User: How does a minibinder hold a site where charged helices border loops with exposed backbone and greasy side chains? The target is an HTH tetR-type domain-containing protein.

Target sequence: MSEYVKQAPEASKAPETGGAGPRRVPLTPGARRALEAAGRLFYERGIHAVGVDLIAAEAGVTKKTLYDRFGSKDQIVVEYLADRDERWRAFLADRLERVRAPRSRILAVFDASRDWAERSLPRGCSMINAHAEITDPAHPAYAVITGQKAWMLALFTDLARALAPRRAKSLGRSLMLLHEGGLVAYGMGIFPDAIDHARRDAQALLKAAVRSDG

Starting binder: MTPQEELIAAFNRALREASQRGASLEESRRIVRRFEREFARRFPDELEAQKLLSARGRQYLAFYR

Computed backbone of the complex, before any changes:
């Protein structure tokens, strides 16, 4: 069993006090149901349009229950985004476990992102969408958003290092830009094969990078 | 995945594949209408999701060509 499988359960843990990310709360079964309702509403309607009253009604709980569990709407947003990040990392880990060649592993990230995005209707990447709504860098969810994107950049850089070590940093950045551009275009709905298009561009970039590193 | 997520994924995949093969506007409209009807039949109480699926289809058709 690969090292990646052992890491997936640890990636779902809440950060310890004093870590890089914001404080997390334990999820009781009722809190999980409320979070699931909040997640659907936030993704479909946007974060600003969804108040605690609506979440409580959708989840079948009281506002008091939500405040007792989460403390604030800001914390519910943190849990929403962190939960999606944990699920995304597990989804991606499962797919990368099955692929060994460095070029194929990079392209598999694009395939995973396409498959992930196609599971929902509104807008592609929840982190991109949340970033557009959350303008205050002091909002506790901001660190979740930027942390997820920094993690993806590090992932692309590490995968690029296996393929073209001398170009790992620049190639990782280029792959990240292609990936994020594909997610934005897909989310806007301007052409539905945007992520596959970004994948084809990534493949061309990887061929050029291997020749130059060589 | 839930049954709803599976149907949504199938819809998005059908739009992607239609775009990639250069499907005609008429074929593309048939795809959108097929999934609109299927989603409404299987998930009649999911009115917001039905609206979002239709909006996604309209966006695809509006940018056709």
């Amino acid at each position: 069993m690969s090292e990646y499988v052992k890491q997936a359960p640890e990636a779902s843990k809440a950060p310890e006090t004093g870590g890089a990310g914001p404080r997390r709360v334990p999820l009781t079964p009722g809190a999980r149901r409320a979070l699931e309702a909040a997640g659907r509403l936030f993704y479909e309607r946007g974060i600003h349009a969804v108040g605690v009253d609506l979440i409580a009604a959708e989840a079948g709980v009281t506002k008091k229950t939500l405040y007792d569990r989460f403390g604030s709407k800001d914390q519910i947003v943190v849990e929403y985004l962190a939960d999606r990040d944990e699920r995304w990392r597990a989804f991606l880990a499962d797919r990368l476990e099955r692929v060994r060649a460095p070029r194929s592993r990079i392209l598999a990230v694009f395939d995973a992102s396409r498959d992930w995005a196609e599971r929902s209707l509104p807008r592609g990447c929840s982190m991109i969408n949340a970033h557009a709504e959350i303008t205050d860098p002091a909002h506790p969810a901001y660190a979740v958003i930027t942390g997820q994107k920094a993690w993806m950049l590090a992932l692309f850089t590490d995968l690029a290092r296996a393929l073209a070590p001398r170009r790992a940093k620049s190639l990782g950045r280029s792959l990240m830009l292609l990936h994020e551009g594909g997610l934005v275009a897909y989310g806007m709905g301007i052409f539905p094969d945007a992520i596959d298009h970004a994948r084809r561009d990534a493949q061309a970039l990887l061929k050029a990078a291997v020749r130059s590193d060589g | 995945m839930t049954p709803q997520e599976e149907l949504i994924a199938a819809f998005n995949r059908a739009l992607r594949e239609a775009s990639q093969r250069g499907a005609s506007l008429e074929e593309s409209r048939r795809i959108v209408r097929r999934f609109e009807r299927e989603f409404a039949r299987r998930f009649p109480d999911e009115l917001e999701a039905q609206k979002l699926l239709s909006a996604r289809g309209r966006q695809y058709l509006a940018f056709y060509r």

Expert: It has to cover the greasy groups while replacing the hydrogen bonds that polar ones make with water. Here the binder's first and third helices face target loops around L121 and P192, near the acidic E118, D193 and D196. All structures and outcomes here are computed, and only experiments could confirm them. Each trial alters the best design so far, called the template.

User: The first trial makes I8F, N12E and F63H. Binder I8 rests on target S120 and L121, N12 hydrogen-bonds to the backbone of E118 and S120, and F63 touches I190. Does this weaken or strengthen the grip?

Expert: It weakens it greatly, in prediction, leaving no reliable pose. Glutamate cannot donate hydrogen bonds as asparagine does and may repel target E118, though any of the changes could be responsible.

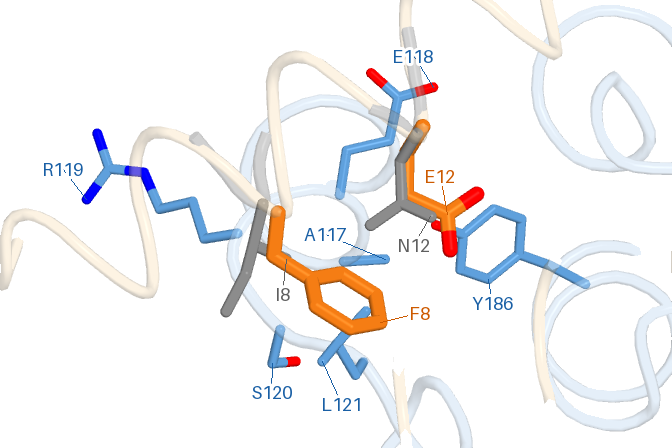
N12E and I8F overlaid on the template's pose near target E118, S120 and L121, with old side chains gray, new ones orange and target residues blue. Here and below, any dashes link polar atoms that lie close in one sampled model; the description keeps to bonds found in a majority of the models.

User: What happens to binding with M1G, E5Q, R13Q and S19N? Binder M1 lies against target R119, E5 and R13 graze R119 and E118, and S19 touches P192 and hydrogen-bonds to D193.

Expert: It likely goes down. Binder N19 keeps the bond to D193, but G1 loses R119, and binder R16 loses its salt bridge with target D196. No single change can be blamed yet.

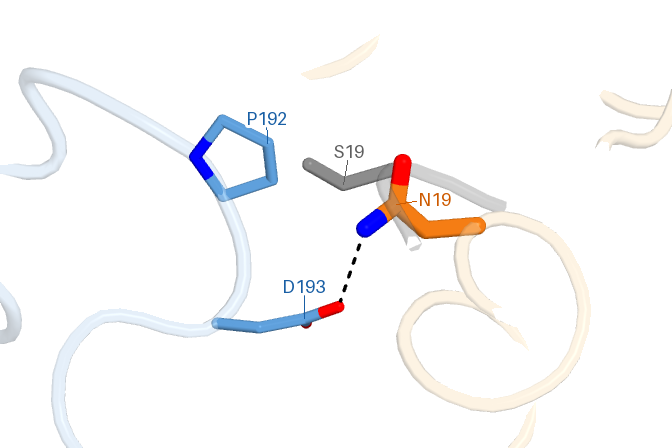
S19N beside target P192 and D193.

User: Any binding benefit from S19N alone?

Expert: No predicted benefit, no harm. Asparagine preserves serine's contacts. The D196 salt bridge disappears here too, so the previous drop probably involves the other changes.

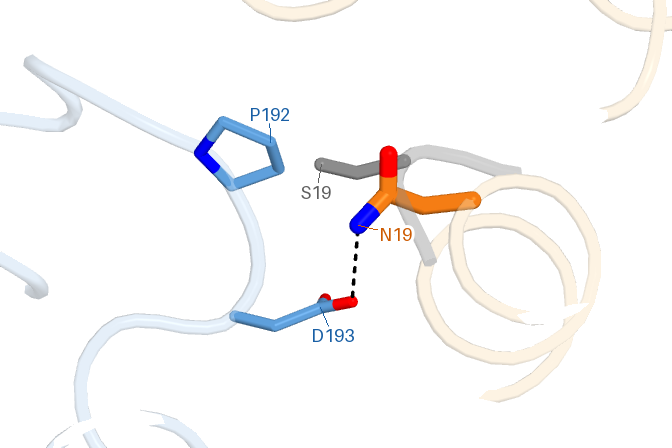
S19N as a single change, with target P192 and D193.

User: Next come I8Y, N12K and R56L. Binder I8 and N12 meet the target's 118–121 stretch, while R56 lies against Y186 and hydrogen-bonds to its backbone. Is the target held more firmly?

Expert: No, far less firmly by prediction, with no dependable pose. Leucine cannot make arginine's hydrogen bond, and the longer side chains at 8 and 12 may crowd the target.

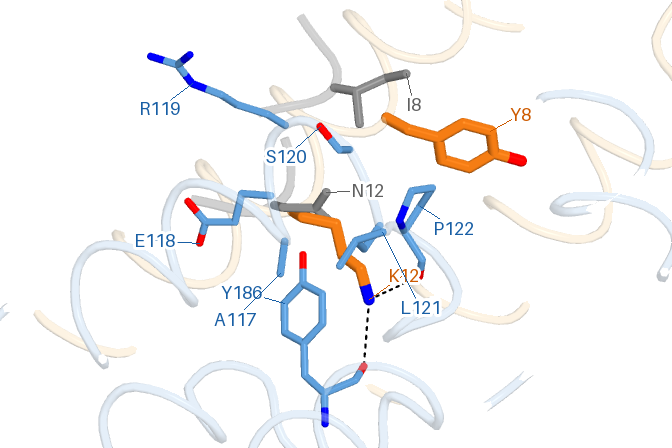
N12K and I8Y near target E118, S120 and L121.

User: Does R56W alone, at that Y186 contact, weaken or strengthen the grip?

Expert: It is predicted to weaken it. Tryptophan settles against target P122 and G189 but gives up Y186. The new packing apparently cannot repay the loss of arginine's hydrogen bond and contact there.

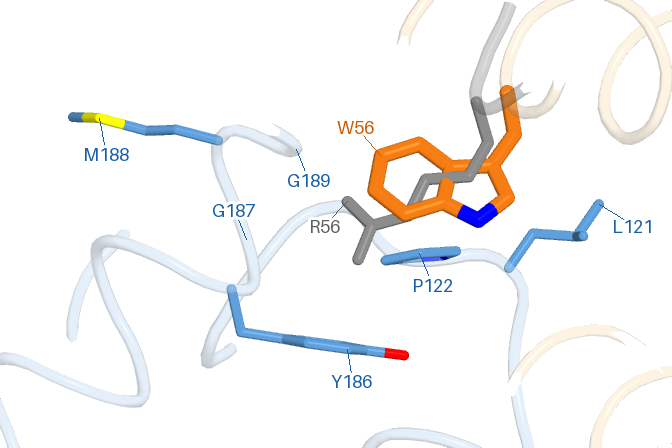
R56W among target P122, Y186 and G189.

User: Binder Q59 only brushes target M188 and G189. What happens to binding with Q59I?

Expert: It likely stays put, so the template is unchanged. Isoleucine sits against target G189 and I190, but extra greasy contact here seems to earn little.

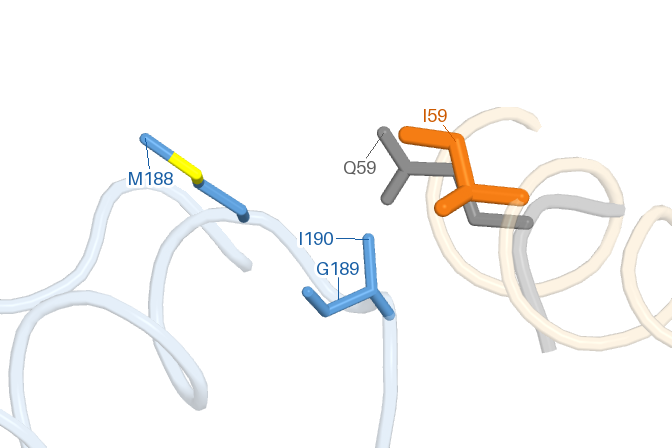
Q59I beside target M188, G189 and I190.

User: Any benefit from S19M, R29E and Q59R together? Binder S19 bonds to target D193, R29 has no stable target contact, and Q59 skims the loop at G189.

Expert: Yes, a predicted benefit, and this becomes the template. Binder M19 spreads over target F191, P192 and D193, R59 meets G189, and E29 stays clear. Binder Q20 now hydrogen-bonds to D193, and Y60 forms a backbone-to-backbone bond with G189. Methionine may cover the hydrophobic patch while Q20 takes over serine's polar role, but the changes share the credit.

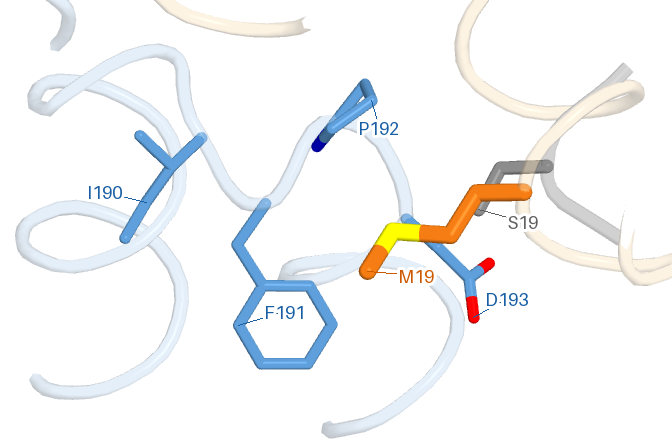
S19M beside target F191, P192 and D193.

User: Do M1A, Y60E and F63Y leave the target bound more firmly? Binder M1 touches target R119, Y60 contacts G189 and P192, and F63 leans on I190.

Expert: No, much less firmly, the prediction says, and no clear pose emerges. One plausible cause is replacing the ring over P192 with a charge, since prolines pair well with aromatic rings.

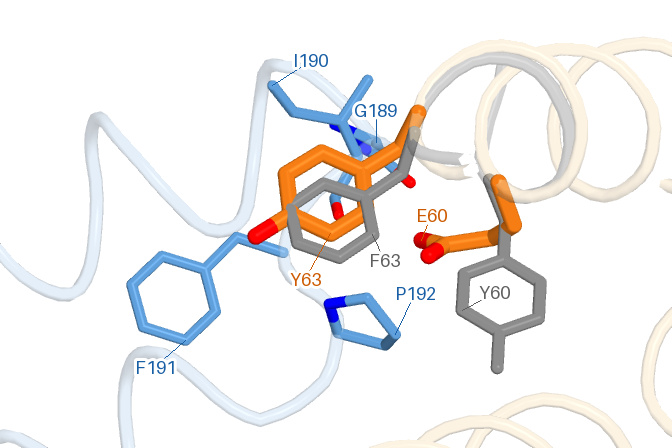
Y60E and F63Y overlaid on the template's pose near target I190 and P192.

User: Consider I8K, R13K, R16Y and R56L. Binder I8 touches target R119 through L121, R13 grazes E118, R16 forms salt bridges with E118 and D196, and R56 bonds to Y186. Weaker grip or stronger?

Expert: Far weaker in prediction, without a trustworthy pose. Tyrosine cannot supply R16's charge, and leucine removes R56's hydrogen bonding. Either could matter, as could a charge beside L121.

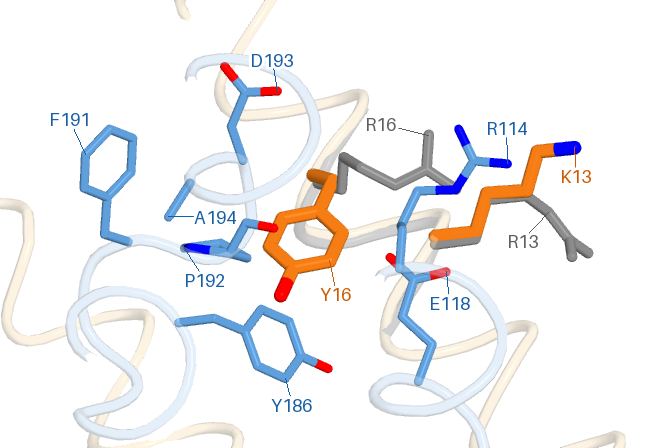
R16Y and R13K overlaid on the template's pose near target R114, E118 and D193.

User: What happens with N12H, Q20H, A49M and R56W? Binder N12 bonds to the target backbone, Q20 to D193 and D196, and R56 to Y186, while A49 brushes L121.

Expert: Binding likely falls sharply, and no pose is convincing. R56W is already unfavorable alone, and rigid histidine rings may miss the hydrogen bonds the amides reach.

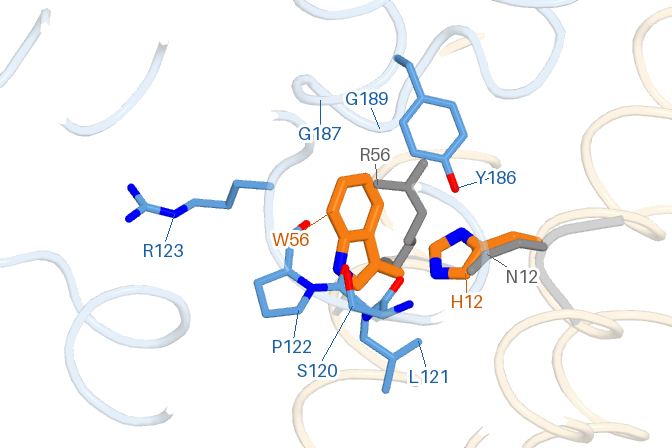
R56W and N12H overlaid on the template's pose near target S120, P122 and Y186.

User: Any benefit from M1W, where the binder's methionine rests on target R119?

Expert: No benefit or harm is expected, and methionine stays. Tryptophan keeps R119 and adds target F91, but contacts from a possibly mobile chain end may be worth little.

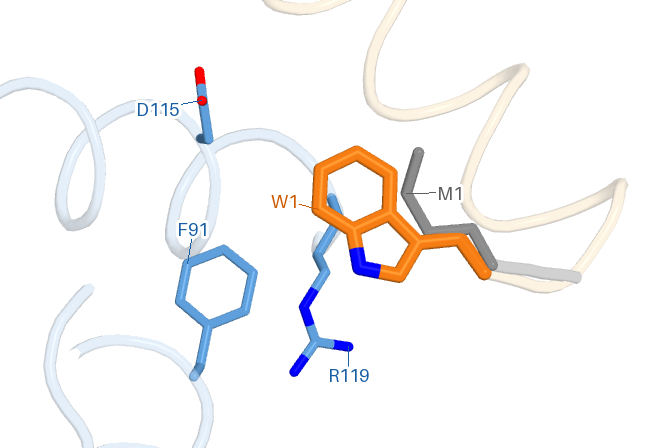
M1W near target F91, D115 and R119.

User: Binder I8 lies against target R119, S120 and L121. Does I8A hold the target more firmly?

Expert: Yes, more firmly by prediction, and it joins the template. Alanine still touches S120 and L121. Binder F39 now reaches L121, while L52 shifts from L121 to P122 and F63 loosens from I190. A small, helix-friendly residue probably lets the target loop seat better.

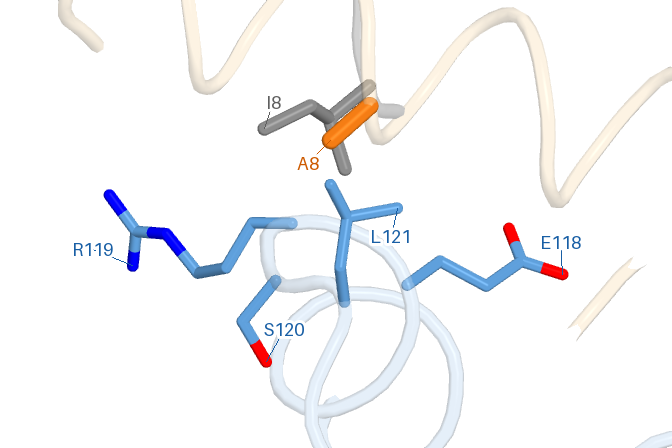
I8A beside target R119, S120 and L121.

User: Now L15W, L52E, L53W and R56A. Binder L15 touches target P192, L52 meets E44 and P122, L53 meets L121, and R56 holds Y186. Do they weaken or strengthen the grip?

Expert: They weaken the modelled grip severely, with no settled pose. Tryptophans may overfill the leucine sites, glutamate may repel E44, and alanine loses arginine's hydrogen bonding. These effects cannot be separated.

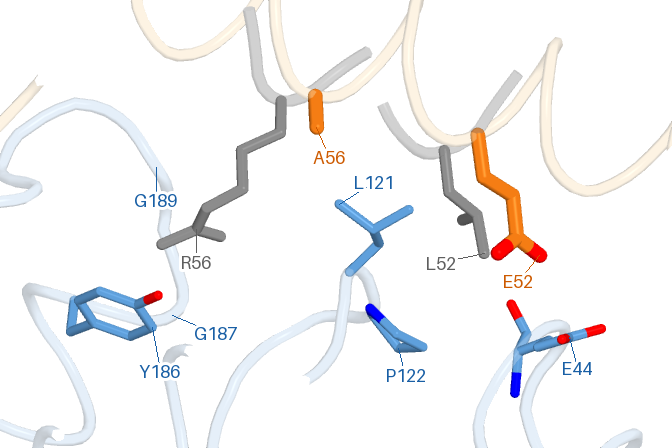
R56A and L52E overlaid on the template's pose near target E44, P122 and Y186.

User: What happens with A8R, R16K and F39L? Binder A8 and F39 both touch target L121, and R16 pairs with E118 and D196.

Expert: Binding likely drops steeply, and the pose becomes uncertain. Arginine may be too bulky at position 8. Lysine keeps the charge at 16 but may not span both acids, and leucine may fall short of L121.

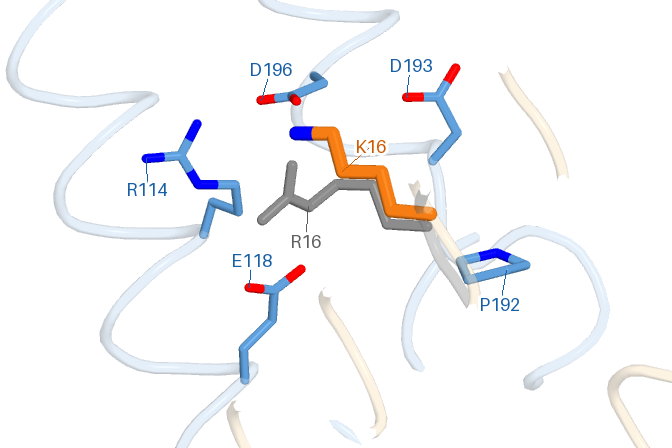
R16K overlaid on the template's pose near target R114, E118 and D196.

User: Any benefit from S28A, F35Y, A40K and F63Q? The first three positions have no lasting target contact, and binder F63 just grazes target I190.

Expert: Yes, a predicted benefit, and all are kept. Binder Q63 rests against I190, while the others remain off the interface. They might stabilize the binder's fold, but the contacts do not really explain the gain.

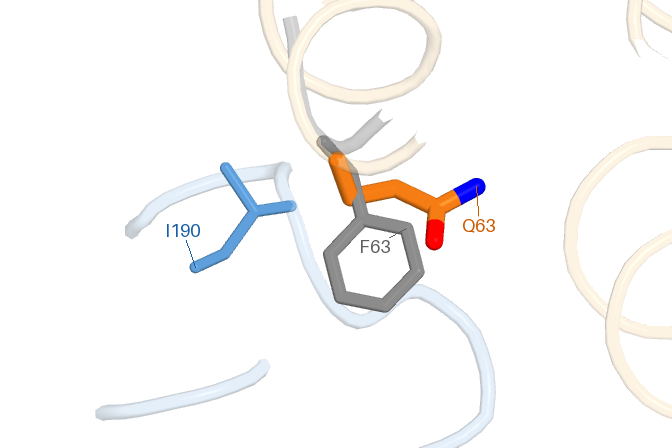
F63Q beside target I190.

User: Which design is best overall?

Expert: That last one, predicted to bind far better than the start, with a confidently modelled interface. It carries I8A, S19M, S28A, R29E, F35Y, A40K, Q59R and F63Q.

Final sequence: MTPQEELAAAFNRALREAMQRGASLEEAERIVRRYEREFKRRFPDELEAQKLLSARGRRYLAQYR

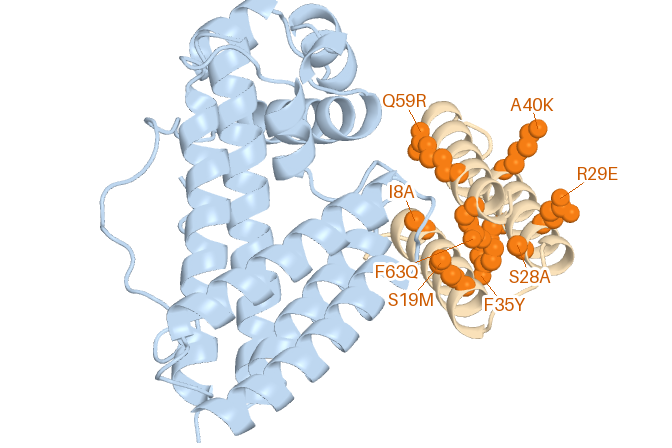
The final complex, with target pale blue, binder pale orange and side chains that differ from the start as orange spheres.

User: What does this target want from a binder?

Expert: The predictions favor hydrophobic cover for its loops, edged with hydrogen bonds. Target L121 takes a small residue at binder position 8, with F39 and L53 nearby and L52 on P122. Target P192 takes L15, M19 and aromatic Y60. For polar contacts, they favor amides at 12 and 20, arginine at 16 between target E118 and D196, and arginine at 56 against Y186.

The single changes give the clearest evidence: alanine is favored over isoleucine at 8, arginine over tryptophan at 56, and extra greasy contact at 1 or 59 adds little. Bulk or charge at 8 and replacements for N12, R16 or Y60 look best avoided, though those warnings come only from combined changes.